The antibody covered a surface of helices and loops, mixing hydrophobic side chains with several arginines, on a YfiR family protein from Rhizobacter sp. Root404. Every structure and change in binding was predicted by computation, and none was confirmed experimentally.

Target sequence: MAVGGPAFAWAQSESPALTLQRAPDVAYIVRGIVQYTRWSQAMVPVRLCLSDTLDAATEAAFTRAVTEPREGAVAIAVSNRRLMAGTPIDATECHVVLVTSTSPMQWRGMLLGVLDRPVLTIGFDEEFCSLGGMFCLDSSSGKLQIRANLDSISRSGMRINPQLLRLTQQRNAAK

Starting antibody Fv: VH: DVQLQESGPGLVKPSQSLSLTCTVTGYSITSLFLWNWIRQFPGNKLEWMGYIDYNGNTNYNPSLKSRISITRDTSKNQFFLQLNSVTTEDTATYYCAIWYGWKQYWGQGTLVTVSA VL: DIVLTQSPTIMSVSPGEKVTLTCSASSSLSSQVLYWYQQKPGSSPKVWIYSTDYLASGVPARFSGSGSGTSYSLTISSMEAEDAASYFCLQMSSNPDTFGGGTKLELK

The predicted pose of the binder on its target:
Amino acid sequence: MAVGGPAFAWAQSESPALTLQRAPDVAYIVRGIVQYTRWSQAMVPVRLCLSDTLDAATEAAFTRAVTEPREGAVAIAVSNRRLMAGTPIDATECHVVLVTSTSPMQWRGMLLGVLDRPVLTIGFDEEFCSLGGMFCLDSSSGKLQIRANLDSISRSGMRINPQLLRLTQQRNAAK
Amino acid sequence: DVQLQESGPGLVKPSQSLSLTCTVTGYSITSLFLWNWIRQFPGNKLEWMGYIDYNGNTNYNPSLKSRISITRDTSKNQFFLQLNSVTTEDTATYYCAIWYGWKQYWGQGTLVTVSA
Amino acid sequence: DIVLTQSPTIMSVSPGEKVTLTCSASSSLSSQVLYWYQQKPGSSPKVWIYSTDYLASGVPARFSGSGSGTSYSLTISSMEAEDAASYFCLQMSSNPDTFGGGTKLELK
């Protein structure tokens, strides 16, 4: 049903957070965040859970890129179960969660299950980081930028490497 | 095994530009996140100067922003530091450094003296 | 800029003694952003402790870190000859990153 008005128009004009074209770049960043973040216990392989909002082609491209073996890199395995939008995440099944929804109604409910748990949460909405997500990816400038919520990371018992910390600080825009 | 080596002139005159090269072996400079320049002054004070990232984007210490440029040549697997309008206060040992995951790699350091 | 103050500038310690090095910050920090470096003469500096209390690979278990807010410390439970070095704290809360002035730890 077509709905007139600004809210419907905004929803239709927004680019998807993770697209087929962006999948290799997003996978590269996710691998970097995993490589530069440390859980309190060793995790081999690191189990990554995806939300259920991706189309099949995008999901396949991302999964291929993020699981590709590389010498010296932390191995990542993608869970065969998908995270249901709006439903609290079961923190015992995932080490990393990539929330691909940009709808606050959906991802807010999902985050309730992983607050203060050793589960690395990555999303795309700027508000995701403000409301308890650990990392959020922003493509508004044409390049993927990484923001972090240090309080959320600390409460989970995880550690962030200085290389990743520098990226998340977004050194003064006048650089 | 990753190795970094700094090279360039050890002596630079005031008001001139300091130019250094970091040559990287063992990994491509397009496969890591950040490629850093750090310096250490006489008296052992350390200063992070800036980085160039895997996409070629740079970020600099604000105190150096007007004088610093970090660039790269991916075909030679090198990245470069240029510091303009140097004074004797820029005399320091200059290091290039990276982290691949939680492993840290540093060059040996190169002393640059700024003297008339 | 956030100022990190380390005192004393030089500390002489006998073998086997407990060592505590301190770092005070001019404003409150997240424990995630406070790092310790070790440097021996003629060598590059190296991160020794990440994020207040996470030892870098290869650092002996006799080292530990602690602290919160504006007060941080590095402790060596029993001083050994190889621990003689300069130790710097670093904060990465805001740009620019800033280092403390360092404490040179010497063996008596």

Numbering runs sequentially along each chain. Antibody residues are labelled heavy-chain or light-chain; all others belong to the target. The reference, the best design so far, was initially the starting antibody.

## Trial 1

Relative to the reference, heavy-chain Leu34 to Ala and Gly101 to Asp with light-chain Tyr54 to Gln were predicted to bind far worse. No reliable pose emerged. Heavy-chain Leu34 had rested against Gln163, Arg166 and Leu167, and light-chain Tyr54 against Arg38 and Arg159, so smaller side chains may have removed support from both patches.

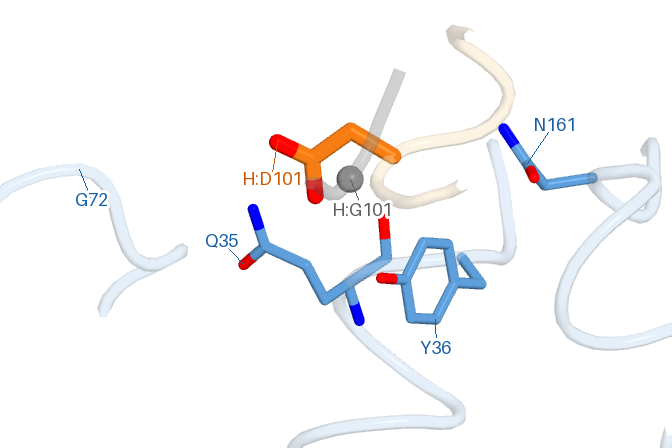
Heavy-chain Gly101 to Asp, overlaid on the earlier pose near Tyr36 and Asn161, with the old residue gray, the new orange and the target blue. Dashes in these pictures mark polar contacts in a single prediction; the text follows the consensus of the predictions, so the two can differ.

## Trial 2

Heavy-chain Leu34 to Gln and light-chain Val33 to Trp gave a much looser predicted binder, again without a dependable pose. Both original residues had touched leucines, Leu167 and Leu165 respectively. Added polarity at the first site or bulk at the second could have been responsible.

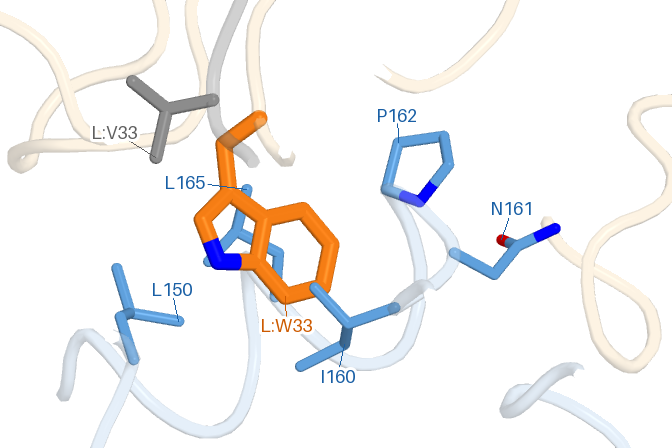
Light-chain Val33 to Trp, overlaid on the earlier pose near Leu150 and Leu165.

## Trial 3

Heavy-chain Leu32 to Tyr and light-chain Ser94 to Asn were predicted to enhance binding, and became part of the reference. Where the leucine had only grazed Tyr28, the tyrosine lay against Tyr28 and Gly32 and made a backbone hydrogen bond to Tyr28. Light-chain Asn94 stayed peripheral, so the ring was the likelier, though unproven, contributor.

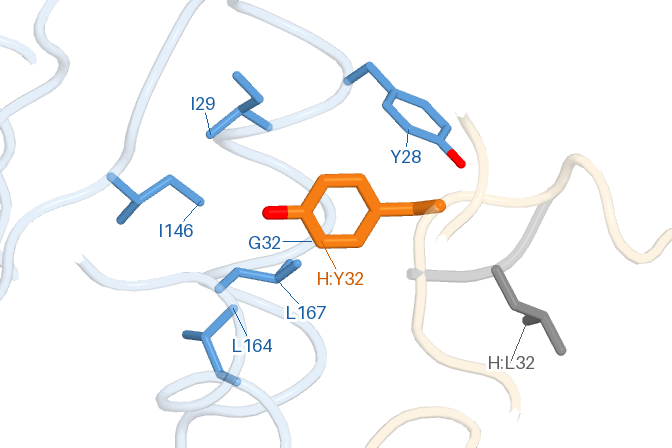
Heavy-chain Leu32 to Tyr beside Tyr28 and Gly32.

## Trial 4

With heavy-chain Ser31 to Gly and Tyr100 to Phe and light-chain Ser93 to Val, predicted affinity improved, and all three were carried forward. Heavy-chain Phe100 kept its predecessor's contact with Gly72, while the other two positions lost faint contacts. The pose shifted, bringing heavy-chain Tyr32 against Arg31 and heavy-chain Phe33 against Gln35. The benefit may have come from this reseating.

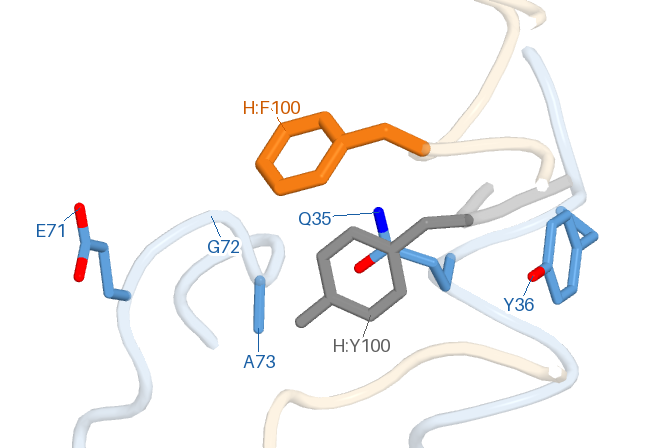
Heavy-chain Tyr100 to Phe near Gly72.

## Trial 5

For heavy-chain Trp99 to Asp with light-chain Ser51 to Asp and Asp53 to Ala, the model expected binding to fall sharply. Heavy-chain Asp99 added a hydrogen bond to Gln163, and light-chain Asp51 formed salt bridges with Arg38 and Arg159. However, light-chain position 53 lost its bridge to Arg159, and light-chain Gln32 lost hydrogen bonds to Ser154, Met158 and Ile160. The new charge pairs apparently did not compensate.

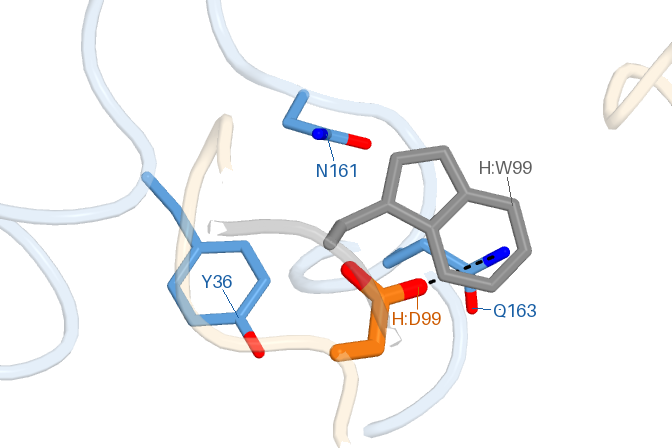
Heavy-chain Trp99 to Asp near Tyr36 and Gln163.

## Trial 6

Compared with the reference, heavy-chain Tyr32 to Phe and Asn59 to Phe with light-chain Asn95 to Tyr were predicted to bind worse. Heavy-chain Tyr32 had hydrogen-bonded to the backbone of Tyr28, Arg31 and Gly32. In a shifted pose, its hydroxyl-free replacement lay among Ile29, Ile146, Leu164 and Leu167 without those bonds. Heavy-chain position 59 also exchanged a hydrogen bond to Arg166 for contact with Arg171.

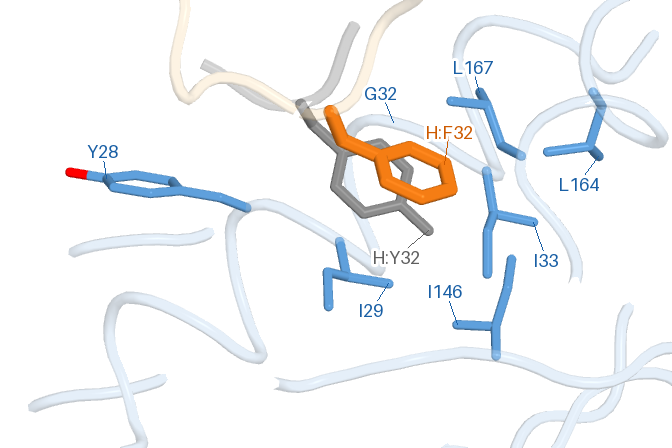
Heavy-chain Tyr32 to Phe near Ile29 and Leu164, with the old binder overlaid on the new pose.

## Trial 7

Heavy-chain Phe33 to Lys and Gly101 to Arg produced a far looser predicted binder. The arginine kept the glycine's backbone hydrogen bond to Asn161 and added one to Gly72, while the lysine touched Tyr36 instead of Gln35. Heavy-chain Tyr27 lost its bond to Glu71. Two added positive charges may have suited this arginine-rich surface poorly.

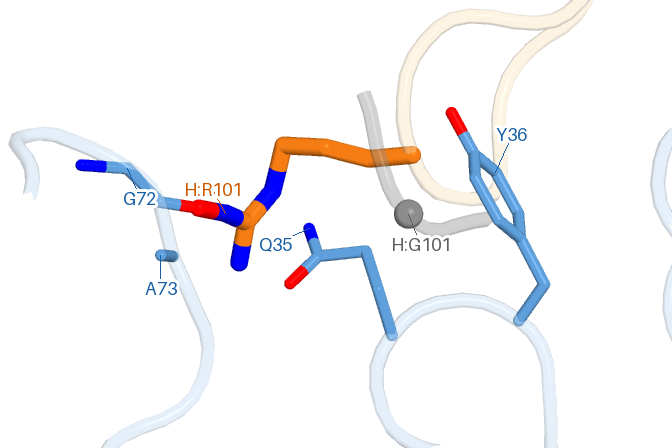
Heavy-chain Gly101 to Arg near Tyr36 and Gly72.

## Trial 8

Heavy-chain Tyr27 to Phe, Leu34 to Tyr and Gly101 to Tyr were predicted to reduce binding greatly. The first replacement removed a hydroxyl from a residue bonded to the Glu71 backbone, and the others added bulk near Leu167 and Asn161. Without a trustworthy pose, the cause remained uncertain.

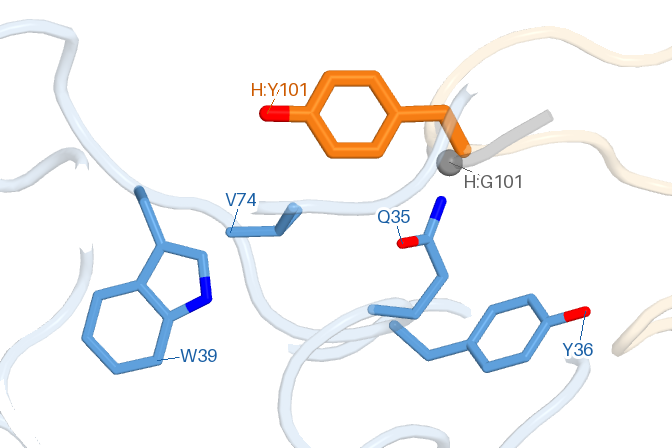
Heavy-chain Gly101 to Tyr near Tyr36 and Trp39.

## Trial 9

After heavy-chain Tyr27 to Arg and Asn59 to Glu with light-chain Tyr50 to Phe, predicted affinity worsened. The pose moved, and the three positions gave up, respectively, a hydrogen bond to Glu71, another to Arg166 and contact with Pro162. Neither new charge formed a salt bridge, despite oppositely charged neighbours.

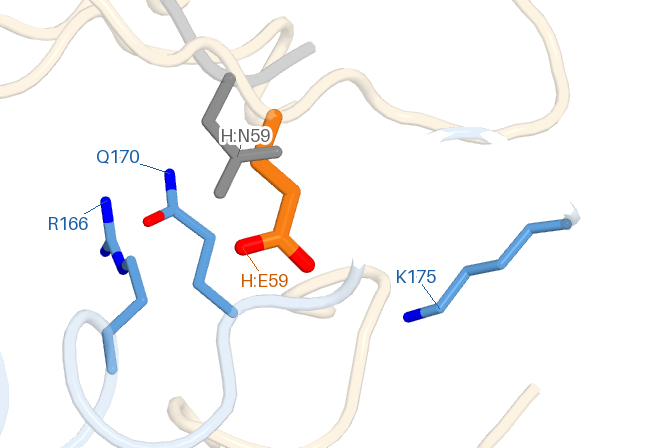
Heavy-chain Asn59 to Glu near Arg166 and Gln170, with the old binder overlaid on the new pose.

## Trial 10

For heavy-chain Trp102 to Leu with light-chain Val33 to Leu and Asp53 to Arg, the model expected a steep fall in binding. No convincing pose was found. The tryptophan had spanned Tyr36 to Arg38 and Arg159 to Asn161, a reach leucine probably could not match. The charge reversal also put arginine where aspartate had paired with Arg159.

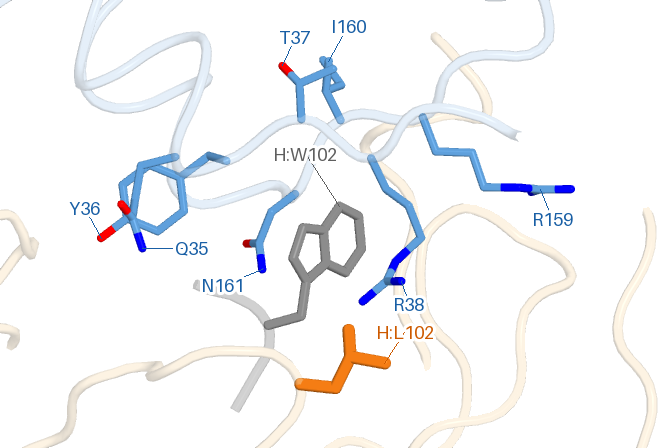
Heavy-chain Trp102 to Leu, overlaid on the earlier pose near Tyr36, Arg38 and Arg159.

## Trial 11

Relative to the reference, heavy-chain Gly101 to Leu and light-chain Val33 to Met were predicted to bind much worse, and the pose was unresolved. The glycine had bonded to Asn161, and the valine had brushed Leu150 and Leu165. Larger residues at either site had consistently accompanied large losses, suggesting limited room, though neither was changed alone.

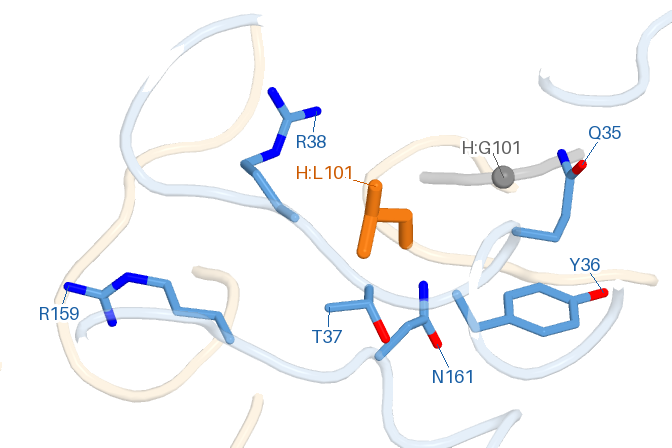
Heavy-chain Gly101 to Leu, overlaid on the earlier pose near Tyr36 and Asn161.

## Trial 12

Heavy-chain Leu34 to Tyr and Asn59 to Val with light-chain Pro96 to His gave a tighter predicted binder, which became the reference. The tyrosine kept the leucine's contact with Leu167 and also reached Tyr28 and Tyr36, plausibly filling an aromatic patch. The valine traded a hydrogen bond to Arg166 for contact with Arg171, and the histidine made no lasting contact. The same tyrosine had appeared in trial 8, pointing suspicion at its companions there.

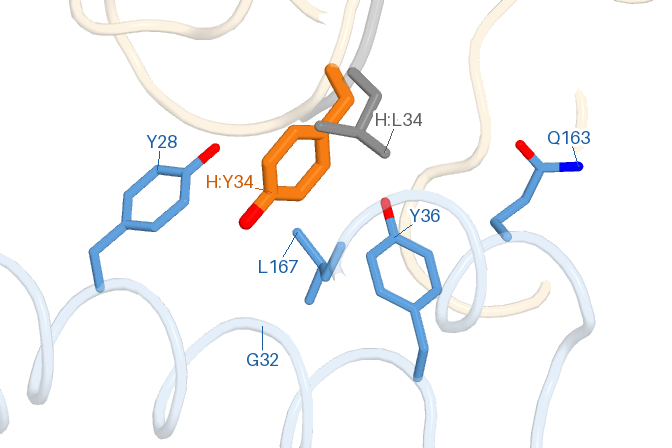
Heavy-chain Leu34 to Tyr among Tyr28, Tyr36 and Leu167.

## Trial 13

Heavy-chain Phe33 to Val, Tyr34 to Leu and Trp35 to Tyr were predicted to weaken binding. The valine lost the ring's contacts with Gln35 and Gly72, and the leucine touched Gln163 but no longer reached Tyr28. Heavy-chain position 35 made no steady contact before or after.

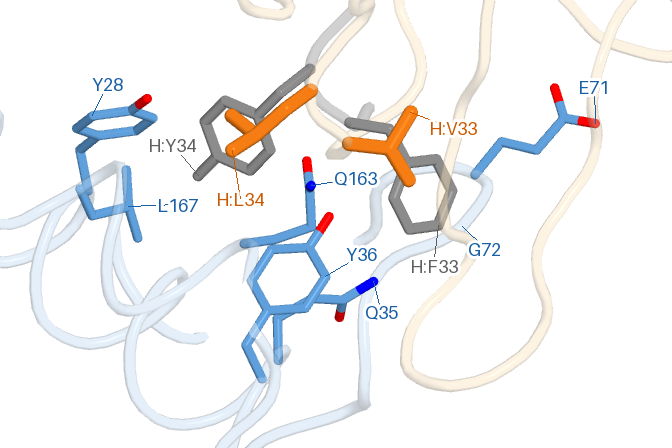
Heavy-chain Tyr34 to Leu and Phe33 to Val near Tyr28, Gln35 and Tyr36.

## Trial 14

With heavy-chain Thr30 to Glu, Phe33 to Val and Tyr34 to Leu, predicted affinity declined. The pose shifted, backbone hydrogen bonds from heavy-chain positions 30 and 31 to Arg70 disappeared, and the leucine missed both Tyr28 and Tyr36. Sharing two replacements with trial 13, this result suggested that at least one of the lost rings mattered.

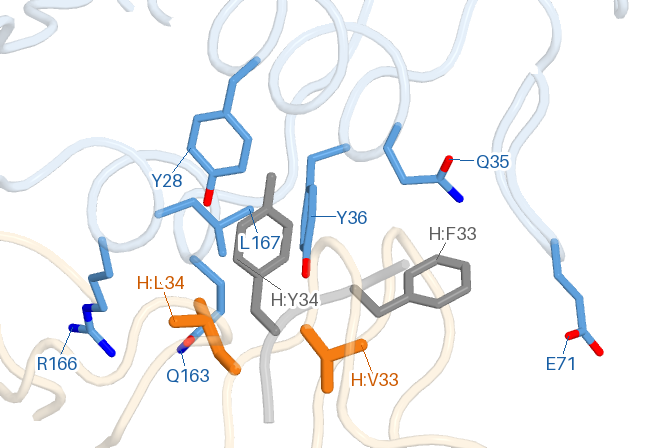
Heavy-chain Tyr34 to Leu and Phe33 to Val near Gln35, Tyr36 and Leu167.

## What the predictions favored

The best design came from trial 12, retained the replacements of trials 3 and 4, and was predicted to bind far better than the start.

Final antibody: VH: DVQLQESGPGLVKPSQSLSLTCTVTGYSITGYFYWNWIRQFPGNKLEWMGYIDYNGNTVYNPSLKSRISITRDTSKNQFFLQLNSVTTEDTATYYCAIWFGWKQYWGQGTLVTVSA VL: DIVLTQSPTIMSVSPGEKVTLTCSASSSLSSQVLYWYQQKPGSSPKVWIYSTDYLASGVPARFSGSGSGTSYSLTISSMEAEDAASYFCLQMVNNHDTFGGGTKLELK

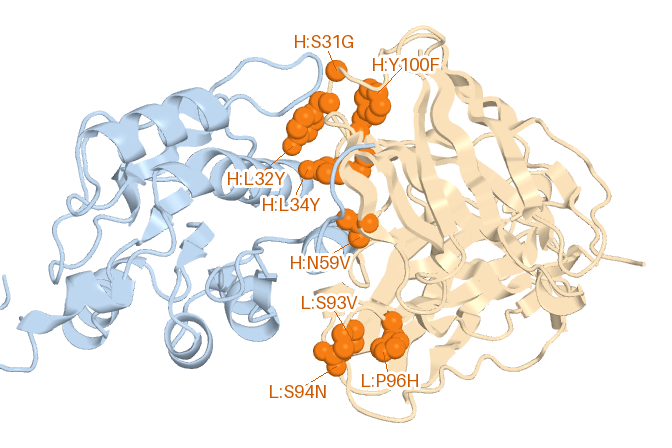
The final complex, with the target pale blue, the binder pale orange and side chains differing from the start as orange spheres.

The predictions favored aromatic residues at heavy-chain positions 32 to 34, covering Tyr28, Gln35, Tyr36 and Leu167, with heavy-chain Tyr27 bonding to Glu71. Heavy-chain Trp99 and Trp102 supplied broad contacts around Tyr36. Light-chain Asp53 and Asp97 paired with Arg159 and Arg166, light-chain Tyr54 met Arg38, and light-chain Gln32 provided hydrogen bonds around Ile160.

Although replacements were always tested in groups, the predictions argued against enlarging heavy-chain Gly101 or light-chain Val33, stripping out interface rings, or sacrificing established hydrogen bonds and salt bridges for new charges.